# Fitting a nanobody to a PilZ domain-containing protein

This site on a gammaproteobacterial PilZ domain-containing protein posed a mixed chemical problem. A binder had to cover a tryptophan and several aromatic rings on a helix while accommodating the charged side chains and polar backbone of the neighbouring loops.

Target sequence: MPIEQRWSERKPIEMDVALYYPPVGTIMGRTRDISLEGMFVRTHGAELPVEAELQVSFVSEGQTRTHEHRMPAYVVHGSDEGVGLMLRHVDYSDFYALRYMITAA

Starting nanobody: EVQLVESGGGLVQPGRSLTLSCAASGFSVSTWKMGWYRQAPGKQRELVAAIFDDLTKYADSVKGRFTISRDNAKNSIYLQMNSLRPEDTALYYCAAAESLVDPMAYWGQGTQVTVSS

Here is the predicted structure of the unmutated complex.
Amino acid sequence: MPIEQRWSERKPIEMDVALYYPPVGTIMGRTRDISLEGMFVRTHGAELPVEAELQVSFVSEGQTRTHEHRMPAYVVHGSDEGVGLMLRHVDYSDFYALRYMITAA
Amino acid sequence: EVQLVESGGGLVQPGRSLTLSCAASGFSVSTWKMGWYRQAPGKQRELVAAIFDDLTKYADSVKGRFTISRDNAKNSIYLQMNSLRPEDTALYYCAAAESLVDPMAYWGQGTQVTVSS
């Protein structure tokens, strides 16, 4: 990835996420690290092919208690541990949720 | 319709300053990713500076010399270029994308900056 597209470094933030991948369904995972542009998700052995397109979802506890954030992502690499994802079409409210988690950690 | 119009380029001596402007229409600069790119003859286009919300980033070659800024009331972004060097000579483009994570999708026509003694 060109360096001009990076806005933040990955932080070692662990949170529960759901991956919605139609060929398999819902895969529960937990992040190893997060940035404003992507994340690595531990998937307990579930395999997702490189370039697979999916939806990633997490909840945040803000002023409204809980709020689901669901956004497109695609797999950039995989291993026995899990998958690296790049986020797509992150709207402004989802961006703020990610930024808050990254800066609060 | 999205439009980006750059202005402010010109011929200047090394060590001097210039301010580039980019007027945007068809969207709000306050919620989009905006940036400046440049392309010198025979080189690939490269990022100079970008802004999204209150986040900014800069190419290493311009840090400390260039500043990107935004004026929401004028729906415009700017590039303040100080301590100009001959290697800053390039065609400077304004660019925009709807979100932080998406590639730049809209481009202006460019404004030429030439730094020469």

All structures and outcomes were computed rather than measured, with each effect inferred by comparing predicted interfaces. Numbering is sequential along each chain, with no antibody scheme applied.

Initially, the binder's CDR2 lay against target W7 and the helix bearing Y92, F95, Y96 and R99, while CDR3 reached target L36, E37 and L87 through V90. Each step applied replacements to the working design, the best binder so far, and was judged against it.

## Step 1: L100N

L100N was predicted to be damaging. The leucine had rested against target W7, L36 and F95, and with asparagine the binder could not be placed reliably. A polar amide probably suited these nonpolar neighbours poorly, and leucine stayed.

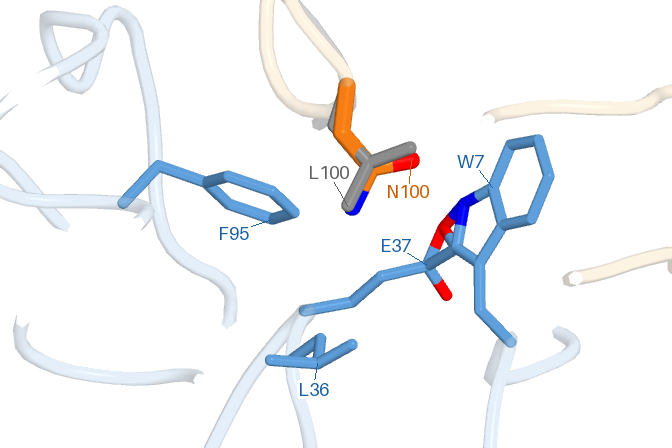
L100N beside target W7, L36, E37 and F95, with the old side chain gray, the new one orange and target residues blue. In every panel, a dashed line is a polar contact in that particular model; the text follows the consensus of the predictions, so the two can differ.

## Step 2: T56S+V101I

With T56S+V101I, predicted affinity decreased. Binder T56 had only grazed target W7, whereas V101 had fitted against target E37, L87, R88 and V90. The larger isoleucine may have crowded that space, but no dependable complex emerged and neither replacement was tested alone. Both were dropped.

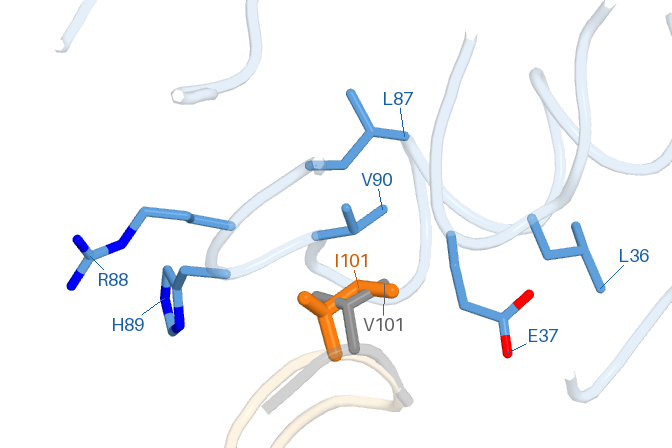
V101I near target L36, E37 and L87 through V90.

## Step 3: D53L+S99V

D53L+S99V had a negative predicted effect and was set aside. Binder D53 had hydrogen-bonded to target Y92 and Y96 and formed a salt bridge with R99, none of which a leucine side chain can do. Binder S99 had touched target V90. The new binding geometry was uncertain, and either replacement could have been responsible.

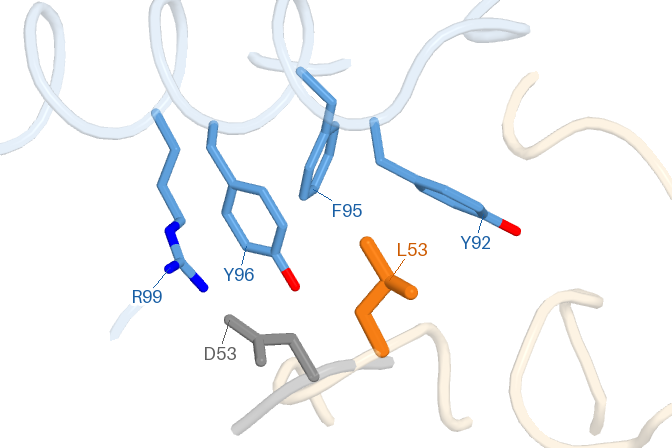
D53L near target Y92, F95, Y96 and R99.

## Step 4: L100R+D102N

L100R+D102N made the nanobody less likely to bind, by the model, which found no convincing arrangement. Arginine introduced charge where leucine had met nonpolar groups, and asparagine altered a hydrogen-bonding partner of target H89. Either might have mattered, and the starting sequence remained the working design.

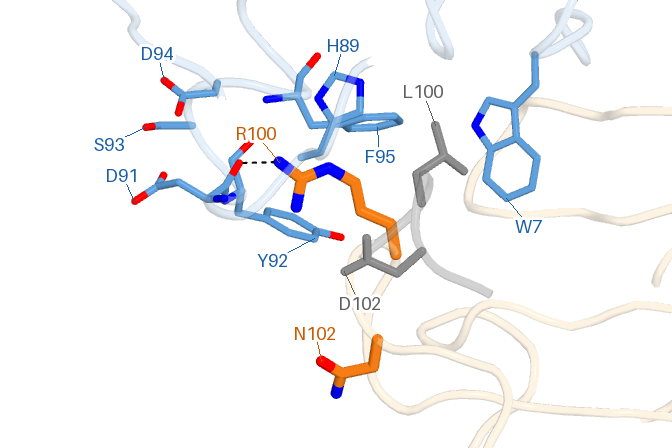
L100R+D102N near target W7, H89, Y92 and F95.

## Step 5: F52Y

F52Y was predicted to be advantageous and entered the working design. Tyrosine met the same target rings as phenylalanine: W7, Y92 and F95. Aromatic packing was preserved, but no hydrogen bond to the target appeared for the added hydroxyl, so the contacts did not explain the gain.

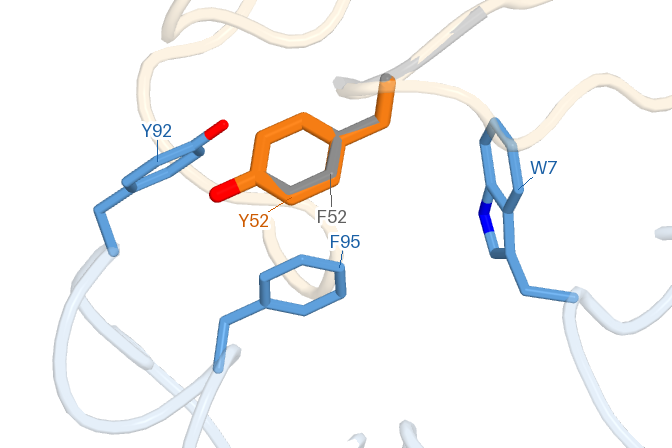
F52Y among target W7, Y92 and F95.

## Step 6: D53Y

D53Y was predicted to be tolerated, with about the same outcome, and was not adopted. Tyrosine gave up the aspartate's salt bridge to target R99 and hydrogen bond to Y96, bonding instead to the backbone of V90 and Y92. The binder shifted and exchanged several packing contacts, so gains and losses may have cancelled.

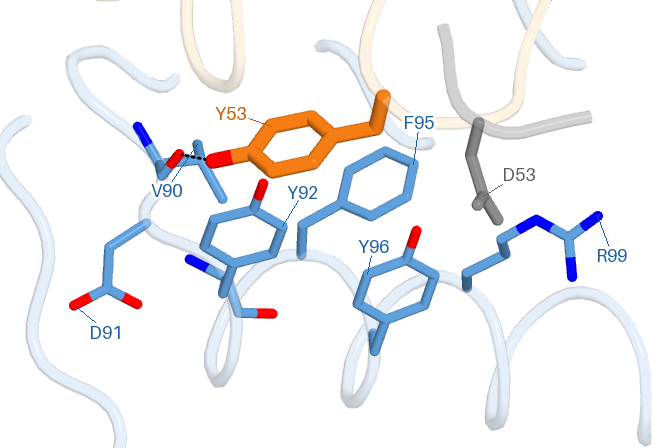
D53Y near target V90, Y92, Y96 and R99.

## Step 7: Y52V

Y52V was predicted to be severely damaging, so tyrosine stayed. Its ring had contacted target W7, Y92 and F95, whereas the valine variant had no well-defined placement. A short, branched side chain probably could not span the aromatic cluster as phenylalanine and tyrosine had.

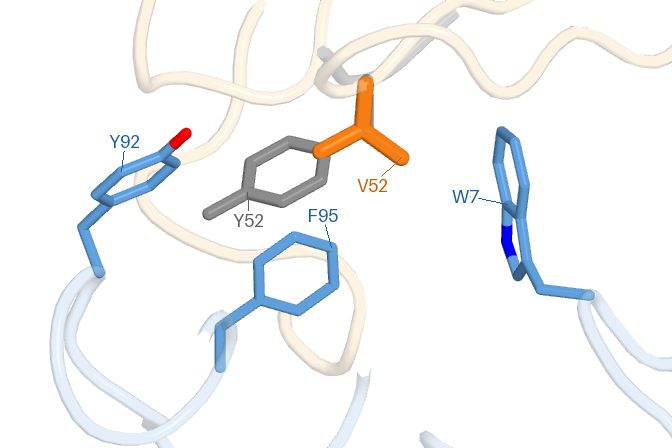
Y52V among target W7, Y92 and F95.

## Step 8: D53Y+V101G

With D53Y+V101G, predicted affinity increased, and both joined F52Y in the working design. Binder Y53 again bonded to the backbone of target V90 and Y92. Glycine surrendered the valine's packing and only brushed target E37 and M86. The binder shifted, its K33 gaining a salt bridge to target E4 and its Y37 reaching target P2, while its D102 lost a bond to the target H89 backbone.

Since D53Y alone had been neutral, glycine made the difference in this background, perhaps by giving CDR3 room or flexibility to settle. Its effect without Y53 was not tested.

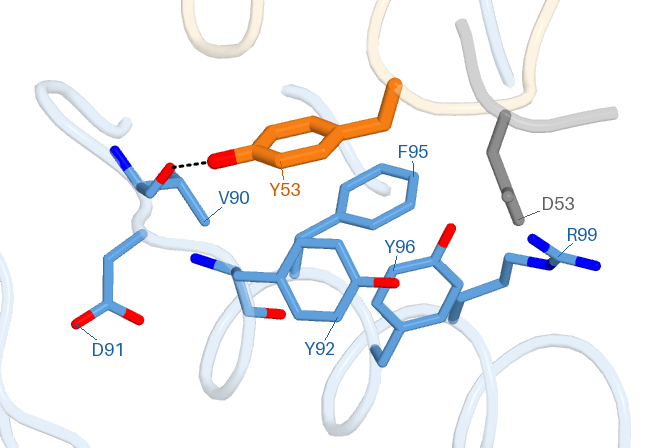
D53Y beside target V90, Y92, F95 and R99.

## Step 9: Y53L+S99Q

Y53L+S99Q had a strongly negative predicted effect and was discarded. Leucine still touched target Y92 and F95 but lacked the tyrosine's hydrogen bonds, and the salt bridge to target E4 disappeared. A new bond from binder Q99 to the target H89 backbone apparently did not compensate, although the two effects could not be separated.

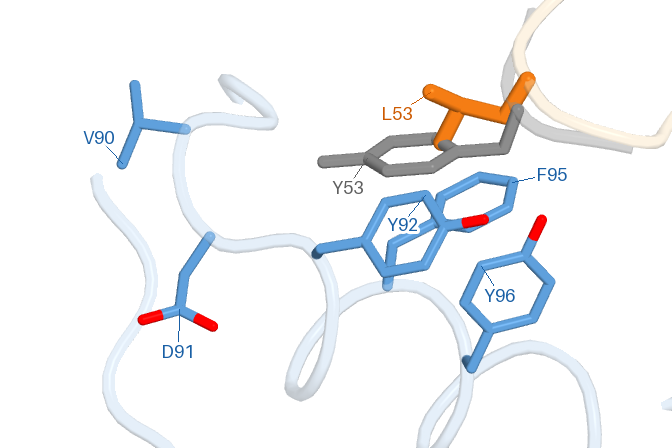
Y53L near target V90, Y92 and F95.

## Step 10: Y53V

Y53V decreased predicted affinity sharply and was rejected. Valine kept contact with target Y92 and F95, but the bonds to the target backbone vanished, and the binder moved, losing target E4 and P2. This single replacement suggested that nonpolar contact was insufficient at position 53.

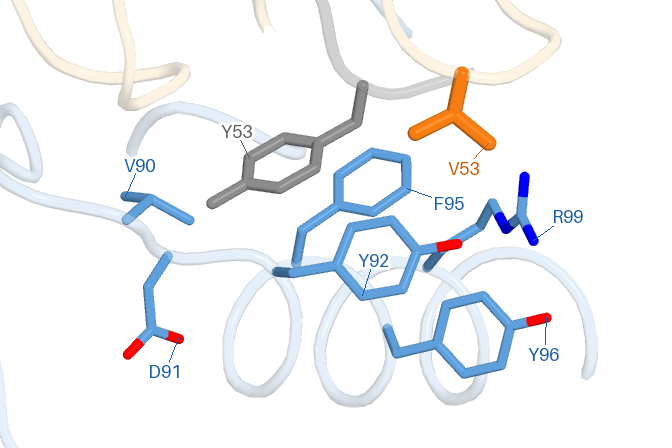
Y53V near target V90, Y92, F95 and Y96.

## Step 11: K33Y

K33Y left the nanobody far less likely to bind, by the model, and was not kept. This CDR1 lysine had paired with target E4 and lain against W7. Tyrosine removed the charge and added a rigid ring, plausible reasons why no trustworthy complex was obtained.

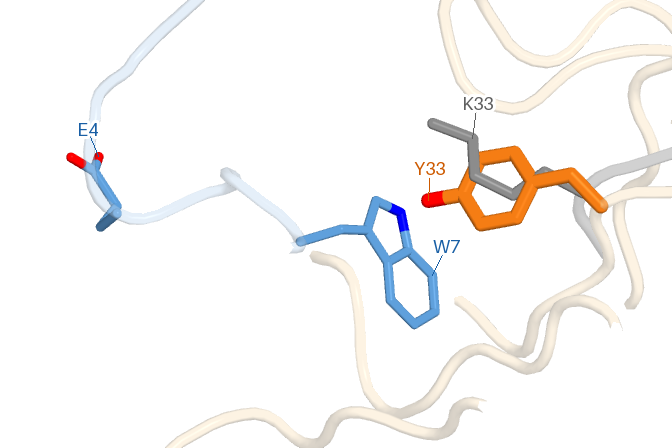
K33Y beside target E4 and W7.

## Step 12: K33N

K33N was predicted to be damaging. The short, neutral asparagine lost the salt bridge to target E4 and scarcely reached W7. Both replacements at this position pointed to a need for length and positive charge, and lysine was retained.

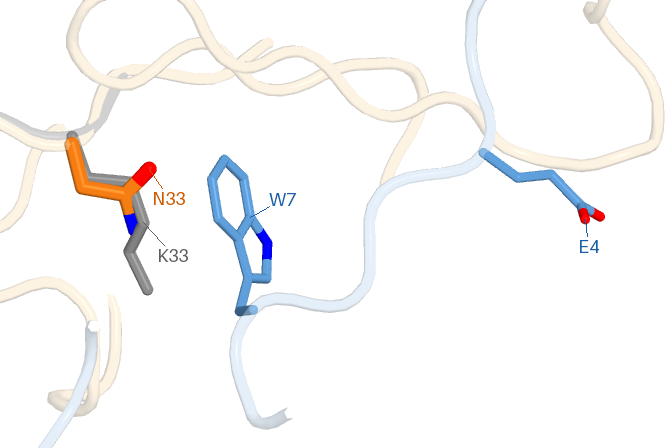
K33N beside target E4 and W7.

## Step 13: D102S

D102S increased predicted affinity greatly and was carried forward. Serine preserved the aspartate's hydrogen bond to target Y74, while binder S99 gained one to the target R88 backbone. Some packing against target E4 and P2 was lost. A small, neutral hydroxyl may have been cheaper to remove from water than a carboxylate, or may have let CDR3 sit better.

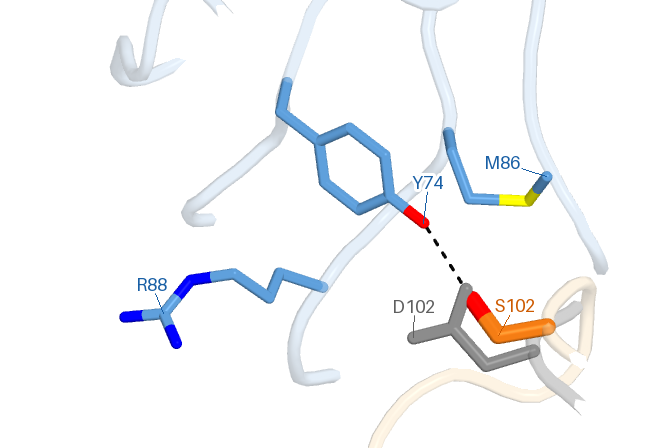
D102S near target Y74, M86 and R88.

## Step 14: P103A

P103A was predicted to be tolerated but brought no clear gain, so proline stayed. Neither residue contacted the target consistently, which probably explained the indifference. Binder S102 lost its bond to target Y74, suggesting that this bond alone was not decisive.

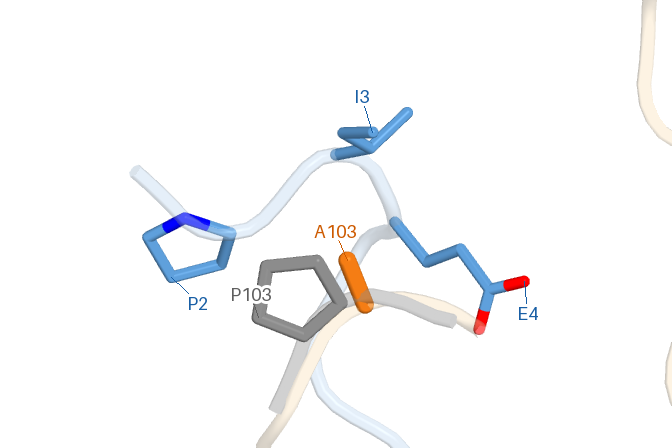
P103A with target P2, I3 and E4.

## Step 15: L55P+E98P

L55P+E98P was predicted to be highly damaging and was dropped. Binder position 55 traded packing against target W7 and F95 for a bond from its backbone to target R99. Position 98 lost its salt bridge to target R88 and hydrogen bond to H89. The binder also shifted, possibly because proline constrained one or both loops.

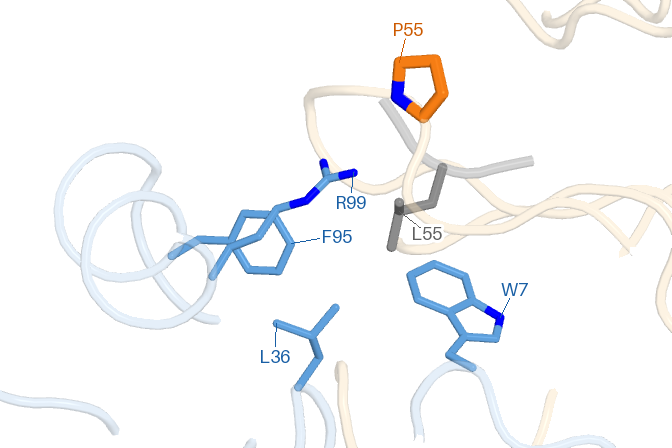
L55P near target W7, L36, F95 and R99.

## Step 16: Y53F+E98R

With Y53F+E98R, predicted affinity decreased steeply, and neither was kept. Phenylalanine preserved ring contacts with target Y92 and F95 but had no hydroxyl to bond to the backbone. Arginine replaced the acidic partner of target R88 with a like charge. The loss therefore could not be assigned to the hydroxyl alone.

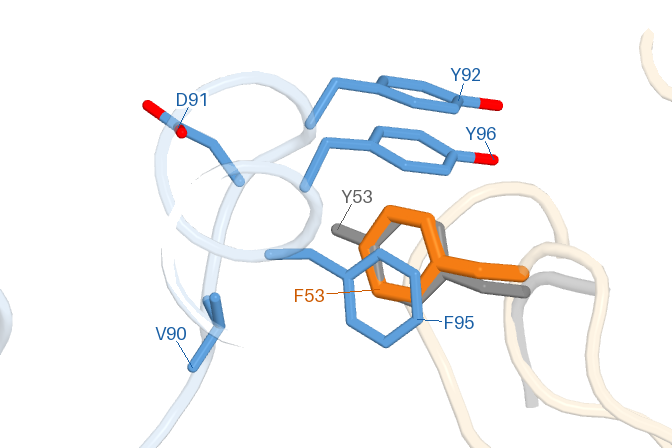
Y53F near target V90, D91, Y92 and F95.

## Step 17: Y53R+S99G

Y53R+S99G had a large negative predicted effect, leaving the working design unchanged. Arginine kept the bond to the backbone of target V90 but not Y92, while glycine lost the serine's bonds to the backbone of target L87 and R88. Weaker anchoring of either loop could have been the cause.

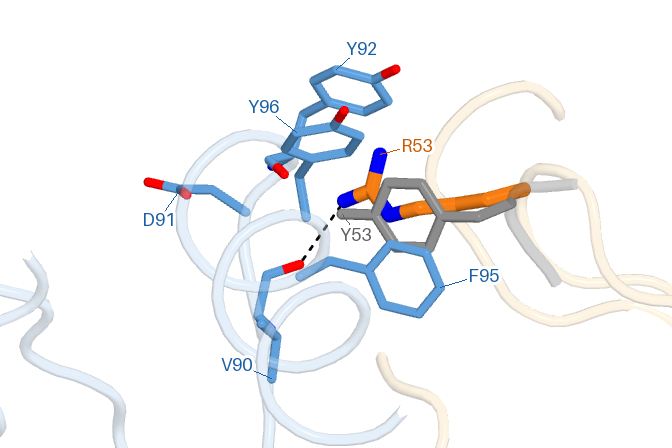
Y53R near target V90, D91, Y92 and F95.

## The final design: F52Y+D53Y+V101G+D102S

The best design came from step 13 and was, by the model, far more likely to bind than the starting nanobody.

Final sequence: EVQLVESGGGLVQPGRSLTLSCAASGFSVSTWKMGWYRQAPGKQRELVAAIYYDLTKYADSVKGRFTISRDNAKNSIYLQMNSLRPEDTALYYCAAAESLGSPMAYWGQGTQVTVSS

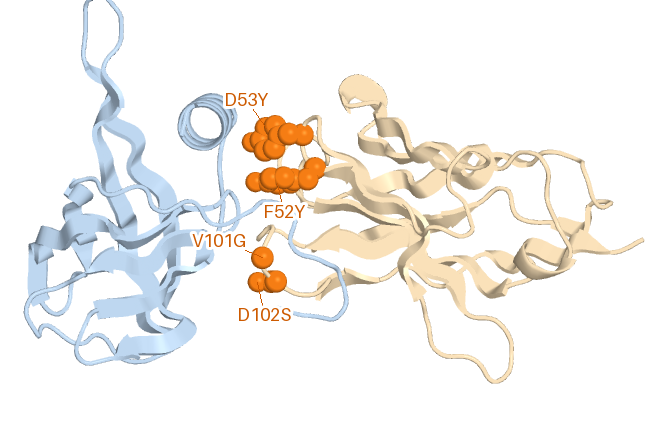
The final complex, with the target pale blue, the binder pale orange and side chains that differ from the start as orange spheres.

## What this target wants from a binder

The predictions favored covering target W7 and F95 with an aromatic ring at binder position 52, preferably tyrosine, supported by leucine at 55. Leucine at 100 extended that cover from target W7 to L36.

Around this core, they favored hydroxyl-bearing residues that bonded to the target backbone: binder Y53 for V90 and Y92, and binder S99 for L87 and R88. Small residues suited the rest of this CDR3 stretch, with glycine at 101 alongside Y53, and serine over aspartate at 102. Complementary charges completed the modelled interface, pairing binder K33, D54 and E98 with target E4, R99 and R88, respectively. Positions 55, 98 and 99 were changed only alongside other replacements, and 54 never, so their individual importance was less certain.

The predictions argued against polar side chains at 100, shrinking the ring at 52, purely nonpolar residues at 53 and removing the lysine at 33.